# Nanobody swaps against the glucitol operon repressor of *Mycolicibacterium smegmatis*

## The sequences and the site

The target was the glucitol operon repressor from *Mycolicibacterium smegmatis*, a bacterial transcription regulator; the sequence used may be only one domain of it. The binder was a nanobody of 113 residues.

Target sequence: MDALVGPVAETAIASFRVDATYVGVHGIDPDAGLTSPNIAEAHTNRALIAIGAKLVVLADHTKYGEIGTNVFADLRQVDTLITDDRLADADRATLAGLVGTVMTAEVTTQP

Starting nanobody: QVQLQESGGGLVQAGGSLRLSCAASGNISRIYTMGWYRQAPGKEREFVAAIFTDGELLYADSVKGRFTISRDNAKNTVYLQMNSLKPEDTAVYYCASNNRLYWGQGTQVTVSS

Co-folded model of the target and the binder:
């Protein structure tokens, strides 16, 4: 979870400073969309998405195919998905057909 | 695919009221939110109000207390009641669904002083 908020996430935030909403998710699925098992989190995310100009989603490969109980966005609403380099090529291709841009972050935390 | 049709715009004096309507048609079973955005000349489109499927409402600070969003599910229509209108409310108002995924064509609201 926290691996996507390190140096690469900070670089992505610097690239989209104005009018962007950054959202971490518990689940990303081609059919179900962006979901959360927590209704309060889903409601907050829906509100943030409604007021922002761009939607940037941070989700590592473990979130692909995960489906929570509360849908808060369709993948076609996603401007940029930031994921890791462990996402399977077929899954990456599927997401690239739905979101605006897929960015791959190298998840490396070296002391 | 979802189609959105706005109506109800027009010219009104400051302090007056207007009610905008947005009728949704097409593949509406997947609509999670409907809302209103506006764009004044030379400015970026900005959020105004939204209504979610669970009935929760969201307003921009600039319109709180003056604008009310509501929904008639039988007609698949969302309304924006705009009271105490100010010249700065002048803009093209756009209906949107699913947090800006689908857009209407816009309706002009002009508030004269």

Residues of both chains are numbered sequentially from the first residue shown, so the nanobody numbers do not follow an antibody numbering scheme.

Nothing here was measured: both the structures and the judgments on binding were computed, the latter from how a structure prediction model scored each modelled interface. Each variant was compared with the baseline, meaning the best design up to that point, and replaced it only if it was predicted to bind better.

The site lies on a mixed surface of the target. One helix contributes Ile39, His43, Arg46, Ala47, Ile49, Ala50 and Ile51, and the loop after it adds Gly52 and Ala53. A strand brings Val71, Phe72 and Ala73, followed by Asp74 in a loop and then Arg76 and Gln77 in a second helix. Asp19 sits in a separate loop. A binder therefore meets small nonpolar patches set among basic side chains, with exposed backbone in the loop and strand. The nanobody can reach them with its three variable loops, CDR1, CDR2 and CDR3, and with part of its framework.

## CDR3: positions 98, 99 and 101

The first variant carried N98L, a swap in CDR3 of the nanobody. It was predicted to bind worse than the starting design, which remained the baseline. Neither protein was placed on the target with confidence, so no contact of Asn98 or Leu98 can be cited. Leucine gives up the hydrogen-bonding amide of asparagine, a plausible cost near a partly polar surface.

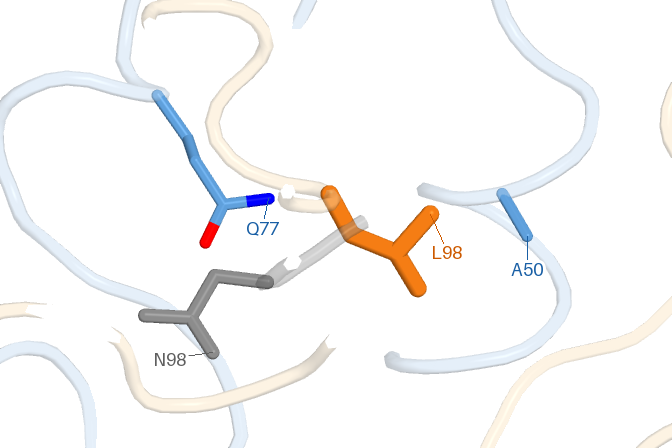
N98L near the target's Ala50 and Gln77, with the old side chain in gray, the new one in orange and the target's residues in blue. In every panel, a dashed line is a polar contact in that particular model; the text counts only contacts that most of the models share.

L101M changed another CDR3 residue, near the end of the loop. It was expected to leave affinity about the same, and the baseline was kept. The modelled poses were again too uncertain to compare contacts. Leucine and methionine are both nonpolar and similar in size, which may be why the exchange mattered so little.

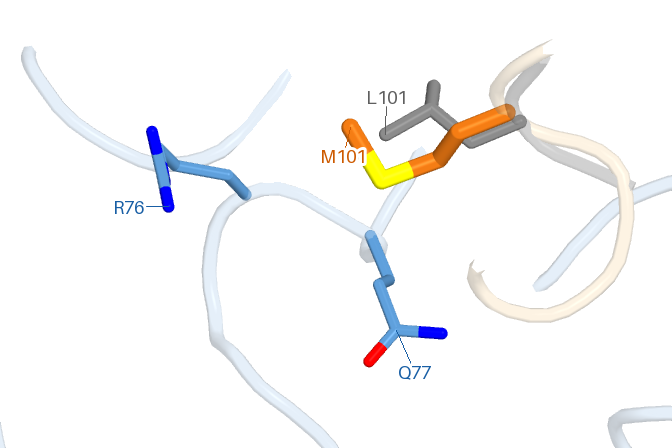
L101M near the target's Arg76 and Gln77, with the old binder superposed on the new pose.

In N99R, the middle of CDR3 received an arginine. This variant was expected to be a weaker binder, and the baseline stayed in place. With no dependable pose on either side of the comparison, the contacts offer no explanation. The swap did replace a compact, neutral, polar side chain with a long charged one, and position 99 may not have suited that change.

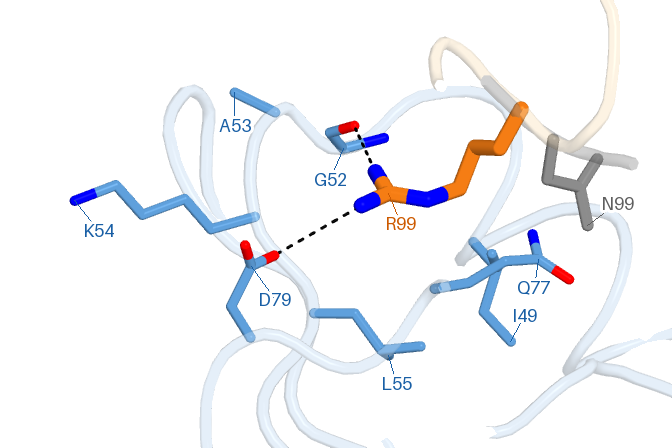
N99R near the target's Ile49, Gly52, Ala53, Lys54, Leu55, Gln77 and Asp79.

## CDR2: positions 52 and 58

F52L moved the changes to CDR2. It was predicted to impair binding, and the starting design was retained. What Phe52 touched could not be read reliably, and the same was true of Leu52. Both side chains are nonpolar, but only phenylalanine has an aromatic ring, so the loss of that ring is a reasonable suspect.

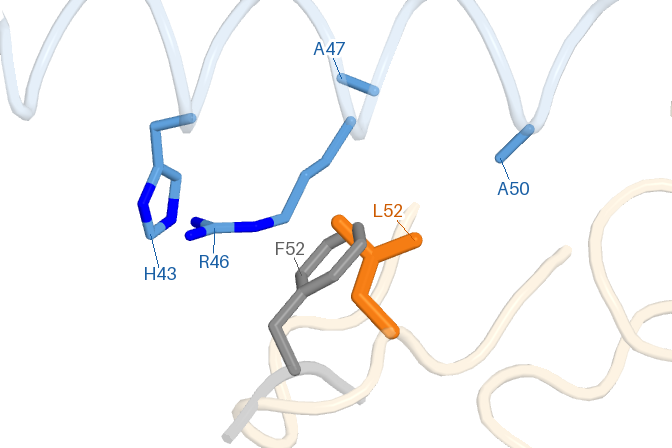
F52L near the target's His43, Arg46, Ala47 and Ala50.

L58R, at the far end of the same loop, was expected to reduce affinity, so the baseline did not change. Here too the model gave no trustworthy set of contacts before or after. Arginine put a positive charge where there had been a nonpolar side chain, which would fit poorly against a nonpolar part of the target.

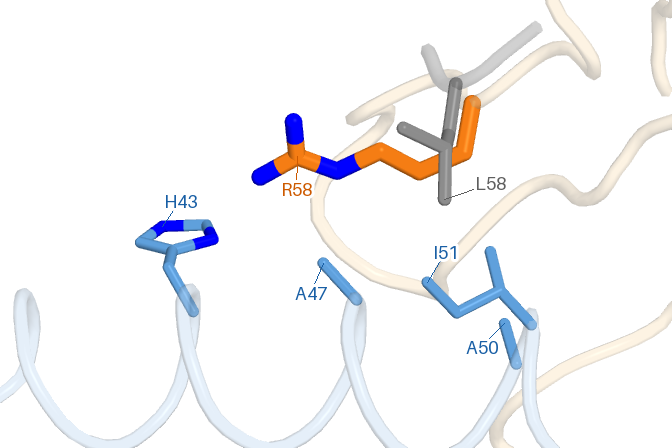
L58R near the target's His43, Ala47, Ala50 and Ile51.

## CDR1 and CDR3: positions 32 and 99 to 101

Y32H + N99L + R100Q combined one swap in CDR1 with two in CDR3. The triple variant was predicted to bind worse, and the baseline was carried forward. The uncertain poses gave no contacts by which to divide the effect among the three residues. Together the swaps removed a large aromatic side chain, a polar amide and a positive charge, and any of these losses could have contributed.

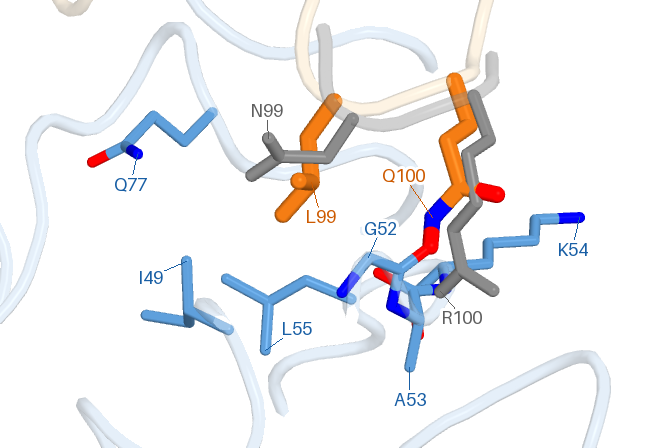
N99L and R100Q near the target's Ile49, Gly52, Ala53, Lys54, Leu55 and Gln77, with the old binder superposed on the new pose.

L101A returned to the position where methionine had been tried. It was expected to be a weaker binder than the baseline, which was kept. No reliable contact was available for Leu101 or Ala101. Alanine is nonpolar like leucine and methionine but much smaller, so side-chain size probably counted at this position.

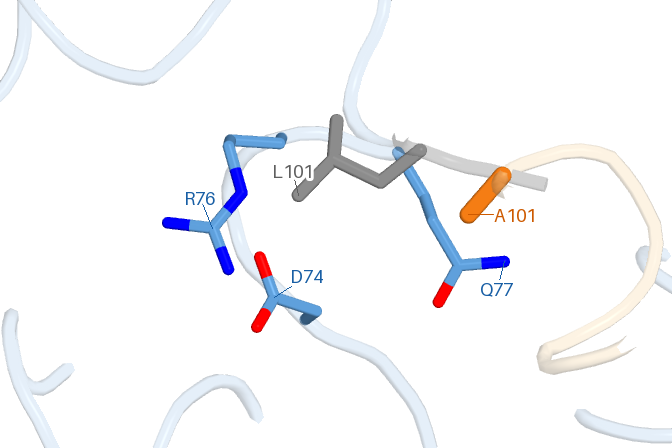
L101A near the target's Asp74, Arg76 and Gln77.

## CDR2 and its neighbours: positions 30 and 52 to 58

F52T put a small polar residue at position 52 of CDR2. It was predicted to impair binding, and the baseline stood. Contacts were once more unreadable in both designs. Threonine, like the leucine tried earlier, lacks an aromatic ring, so the result agrees with the idea that the ring was useful.

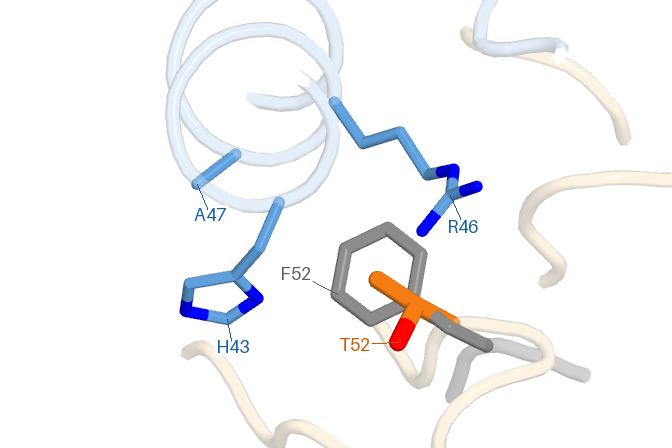
F52T near the target's His43, Arg46 and Ala47.

E56Y, a few residues further along CDR2, was expected to enhance affinity and became the new baseline. Glu56 had no contact that could be trusted, whereas Tyr56 was modelled against His43 of the target. Tyrosine offers an aromatic face to the histidine ring, a pairing that may have helped to settle the nanobody on this helix.

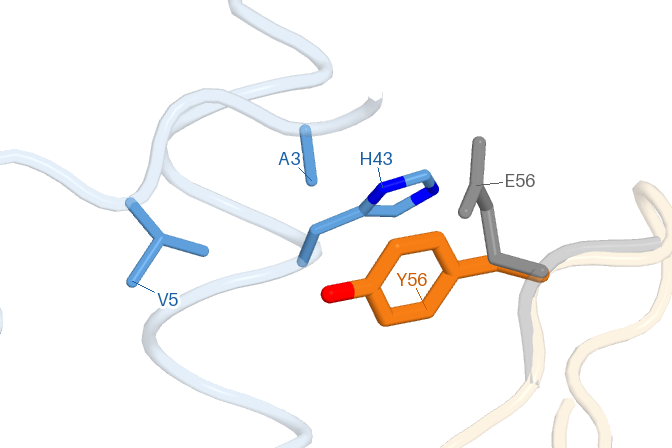
E56Y near the target's Ala3, Val5 and His43, with the old binder superposed on the new pose.

F52Y, made on that design, was predicted to bind better still, and it became the baseline in turn. Phe52 had rested against the target's His43 and Arg46; Tyr52 kept only Arg46. Elsewhere the nanobody's Arg30 and Tyr32 gained hydrogen bonds to the backbone of the target's Pro30 and Phe72, though Arg30 also came near Arg76, which has the same charge. In exchange, Thr33 lost its contact with Arg46, and hydrogen bonds from Asp54 to His43 and from Asn99 to the backbone of Arg46 disappeared. Tyrosine keeps the ring and adds a polar hydroxyl, which may suit a position beside a charged arginine.

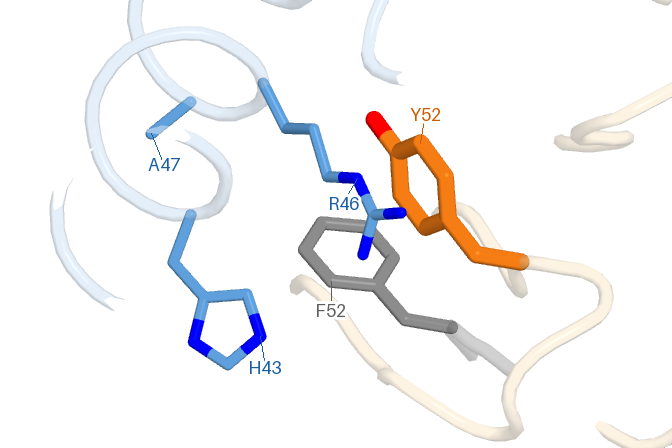
F52Y near the target's His43, Arg46 and Ala47.

Y52P tested the same position again. It was expected to be a much weaker binder, so Tyr52 stayed in the baseline. The tyrosine had lain against the target's Arg46, while the proline variant could not be placed with confidence. Proline is small, rigid and without an aromatic ring, so it probably could not replace that contact and may have disturbed the loop.

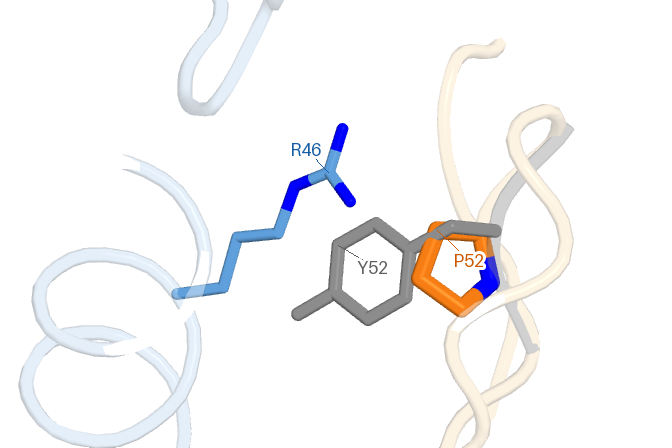
Y52P near the target's Arg46, with the variant superposed on the earlier design's pose.

R30S + Y56F + L58I changed one residue in CDR1 and two in CDR2. The variant was predicted to bind worse, and the baseline was unchanged. Phe56 still met the target's His43 and Arg46, just as Tyr56 had, and Ile58 touched Arg46 as well as the Ala47 that Leu58 had covered. Ser30 made no lasting contact: the hydrogen bond to the backbone of the target's Pro30 was gone, along with the crowding of like charges near Arg76. Hydrogen bonds made by Tyr32, Asn98 and Arg100 to Phe72, Gln77 and Ala50 were also lost. This thinner polar network may explain the decline, but the three swaps cannot be separated.

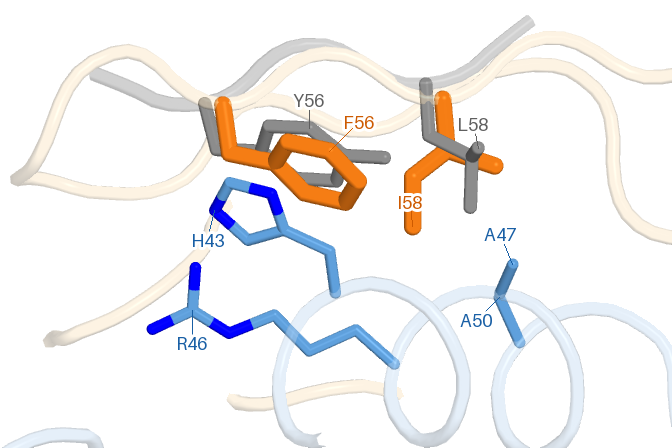
Y56F and L58I near the target's His43, Arg46, Ala47 and Ala50.

D54F altered the acidic residue in the middle of CDR2. It was expected to reduce affinity by a wide margin, and Asp54 was retained. In the baseline, Asp54 formed a salt bridge with the target's Arg46; with Phe54 the model no longer found a dependable pose. The likely reason is loss of the negative charge that had paired with the arginine.

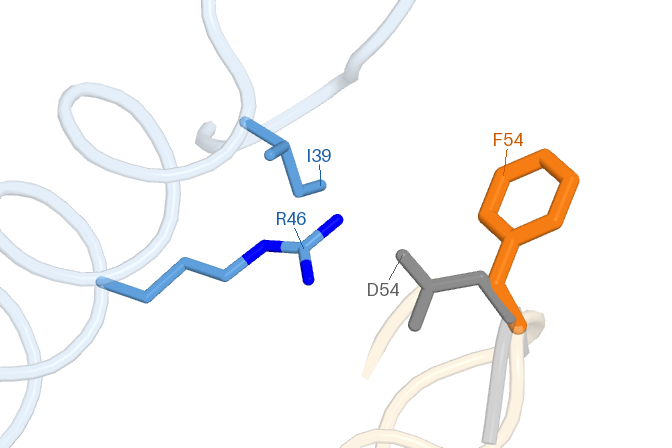
D54F near the target's Ile39 and Arg46, with the variant superposed on the earlier design's pose.

## CDR3 and CDR2: positions 56, 58 and 99 to 102

R100F replaced a charged CDR3 residue with an aromatic one. Predicted binding was essentially unchanged, so the baseline was kept. Arg100 had hydrogen-bonded to the backbone of the target's Ile49, Ala50 and Gly52 and had rested against Gly52, whereas Phe100 found no stable partner. The hydrogen bond from Arg30 to the backbone of the target's Pro30 vanished too. These losses would suggest a penalty, and the contacts do not show why none was predicted.

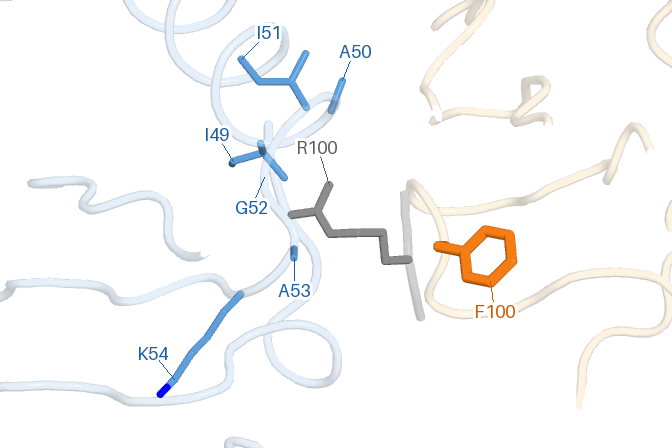
R100F near the target's Ile49, Ala50, Ile51, Gly52, Ala53 and Lys54.

Y56F + L58E + R100Y spanned CDR2 and CDR3. It was expected to be a far weaker binder, and the baseline remained. Before the swaps, Tyr56 met the target's His43 and Arg46, Leu58 covered Ala47, and Arg100 held the backbone of Ile49, Ala50 and Gly52. Afterwards no pose was reliable enough to show what replaced them. Glu58 may have contributed by setting a charge against nonpolar Ala47, as Arg58 might have done earlier, but the combination does not isolate it.

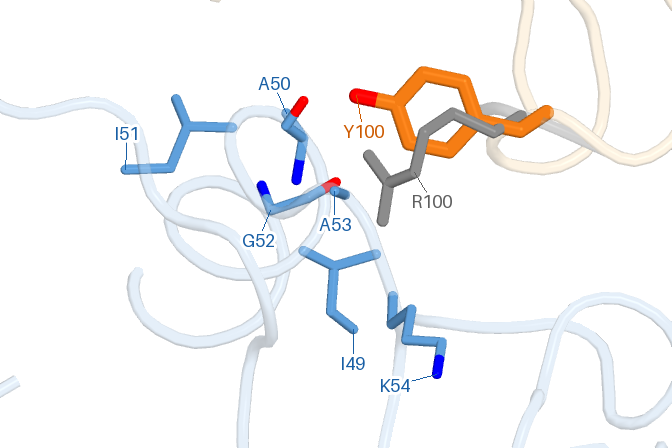
R100Y near the target's Ile49, Ala50, Ile51, Gly52, Ala53 and Lys54, with the variant superposed on the earlier design's pose.

N99D + R100T + Y102P rewrote most of the tip of CDR3. It was predicted to bind much worse, leaving the baseline as it was. Asn99 had touched the target's Ile49 and hydrogen-bonded to Gln77, Arg100 had made its backbone hydrogen bonds, and Tyr102 had hydrogen-bonded to Arg76. None of these could be traced in the variant, whose placement was uncertain. Losing several polar contacts at once is a plausible cause, with no way to rank the three swaps.

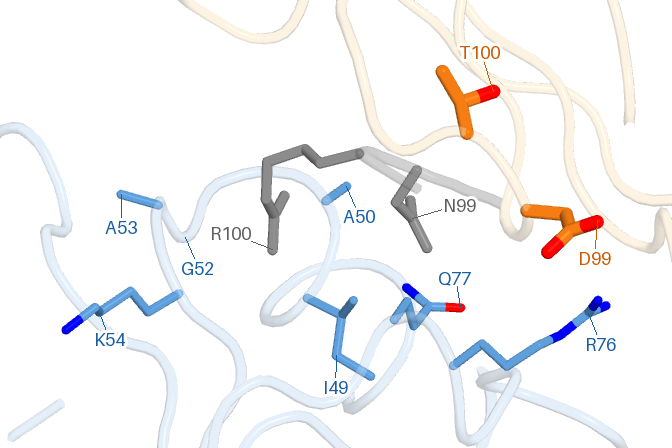
N99D and R100T near the target's Ile49, Ala50, Gly52, Ala53, Lys54, Arg76 and Gln77, with the variant superposed on the earlier design's pose.

## CDR1 across to CDR2: positions 32, 52 and 56

Y32F removed a single hydroxyl group from CDR1. The variant was expected to bind about as well as the baseline, which was kept. Tyr32 had lain along the target's Val71, Phe72, Ala73 and Asp74, with hydrogen bonds to Gln77 and to the backbone of Phe72 and Ala73. Phe32 held the same four neighbours without those hydrogen bonds. A hydrogen bond from Arg30 to the backbone of the target's Pro30, and one from the backbone of Asn98 to Gln77, were lost as well. Nonpolar contact with the strand may therefore have mattered more here than the hydroxyl.

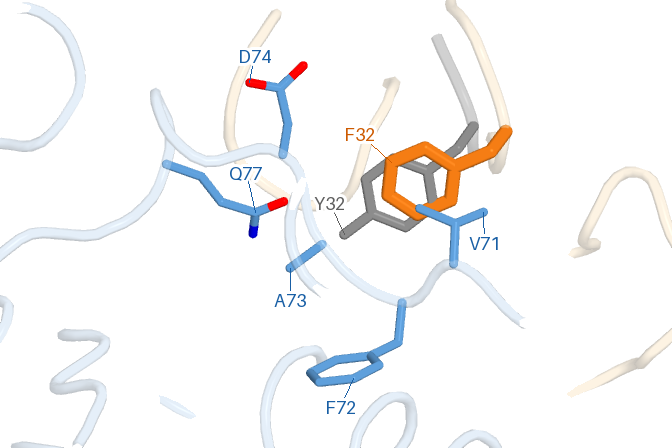
Y32F near the target's Val71, Phe72, Ala73, Asp74 and Gln77.

Y32L + Y52W + Y56D joined one swap in CDR1 to two in CDR2. It was expected to be a much stronger binder and took over as the baseline. Leu32 kept contact with the target's Val71, Ala73 and Asp74 but gave up Phe72 and the hydrogen bonds of Tyr32. Trp52 still met Arg46 and now reached Phe72 too. Asp56 stayed against His43, gained a hydrogen bond to it, and formed a salt bridge with Arg46. Asn98 also came to rest against Gln77, while Arg30 lost its hydrogen bond to the backbone of Pro30 and Arg100 lost the one to the backbone of Ile49. A wider aromatic surface and an added negative charge beside basic residues may both have helped, but no variant tested these swaps singly.

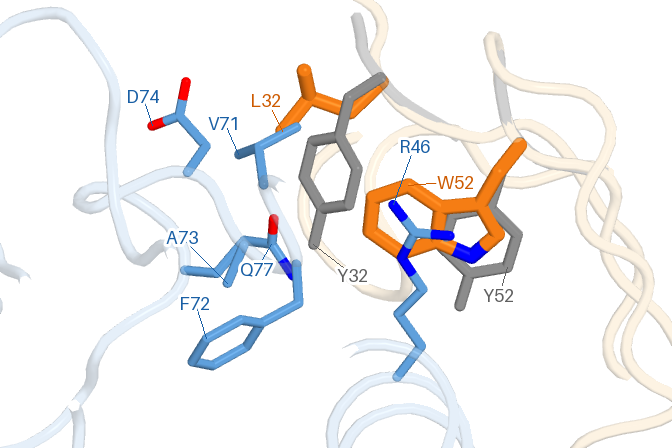
Y32L and Y52W near the target's Arg46, Val71, Phe72, Ala73, Asp74 and Gln77.

## The assembled interface

The overall best design was this Leu32, Trp52 and Asp56 variant. It differed from the starting nanobody by Y32L + F52W + E56D, was predicted to bind far better, and was placed on the target with confidence.

Final nanobody: QVQLQESGGGLVQAGGSLRLSCAASGNISRILTMGWYRQAPGKEREFVAAIWTDGDLLYADSVKGRFTISRDNAKNTVYLQMNSLKPEDTAVYYCASNNRLYWGQGTQVTVSS

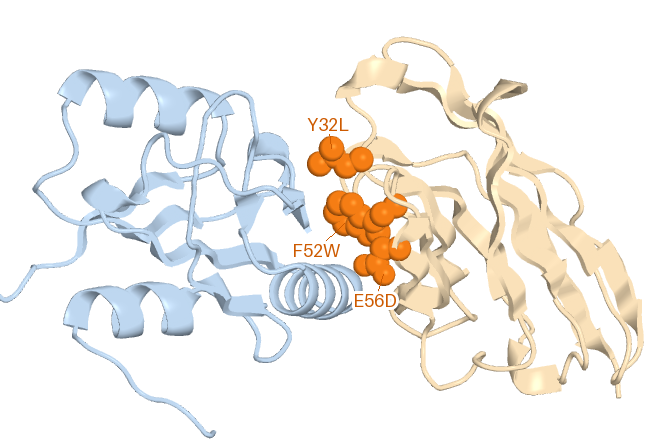
The whole final complex, with the target in pale blue, the binder in pale orange, and the side chains that differ from the start as orange spheres.

## What this target wants from a binder

The predictions favored a CDR2 that combined aromatic surface with negative charge around the target's Arg46 and His43. Position 52 called for a large aromatic side chain: tyrosine improved on phenylalanine, while leucine, threonine and proline all fell short. Tryptophan appeared in the best design, though only alongside other swaps. Position 54 called for aspartate, which paired with Arg46, and phenylalanine there was strongly disfavored.

Position 56 needs more caution. Tyrosine was preferred to the original glutamate, yet the best design carried aspartate, bonded to both His43 and Arg46. Acidity alone was evidently not enough; the shorter acid may have depended on its new neighbours. At position 58 the predictions favored keeping leucine, which covered Ala47 and, in the final design, Arg46. Arginine was disfavored on its own, and isoleucine and glutamate appeared only in combinations that lost ground.

In CDR1, position 32 called for a nonpolar surface against the strand at Val71 and Ala73. Phenylalanine matched tyrosine, and leucine was part of the best design, so the hydroxyl seemed dispensable. Arg30 sat near the like-charged Arg76, but its only replacement, serine, came in a weaker combination, so the arginine was not shown to be a fault.

CDR3 was best left largely alone. Asparagine was favored over leucine at position 98 and over arginine at position 99. Position 101 called for a sizeable nonpolar side chain, leucine or methionine rather than alanine, and in the final model Leu101 lay against Arg76 and Gln77. Arg100 bonded to the backbone of Gly52 and touched Ala53, yet phenylalanine was tolerated there, so its role remained unsettled. Tyr102 was changed only within a losing combination.

The framework helped as well, although no swap tested it: Tyr37 hydrogen-bonded to the backbone of Ala50, and Phe47 covered Ala50 and Ile51. Glu44 lay near the like-charged Asp19, a possible weak point. Overall, the predictions favor acidic and aromatic groups facing Arg46 and His43, with nonpolar side chains over the alanines and the strand. They advise against placing charge at position 58, removing the ring at position 52, or losing the acid at position 54.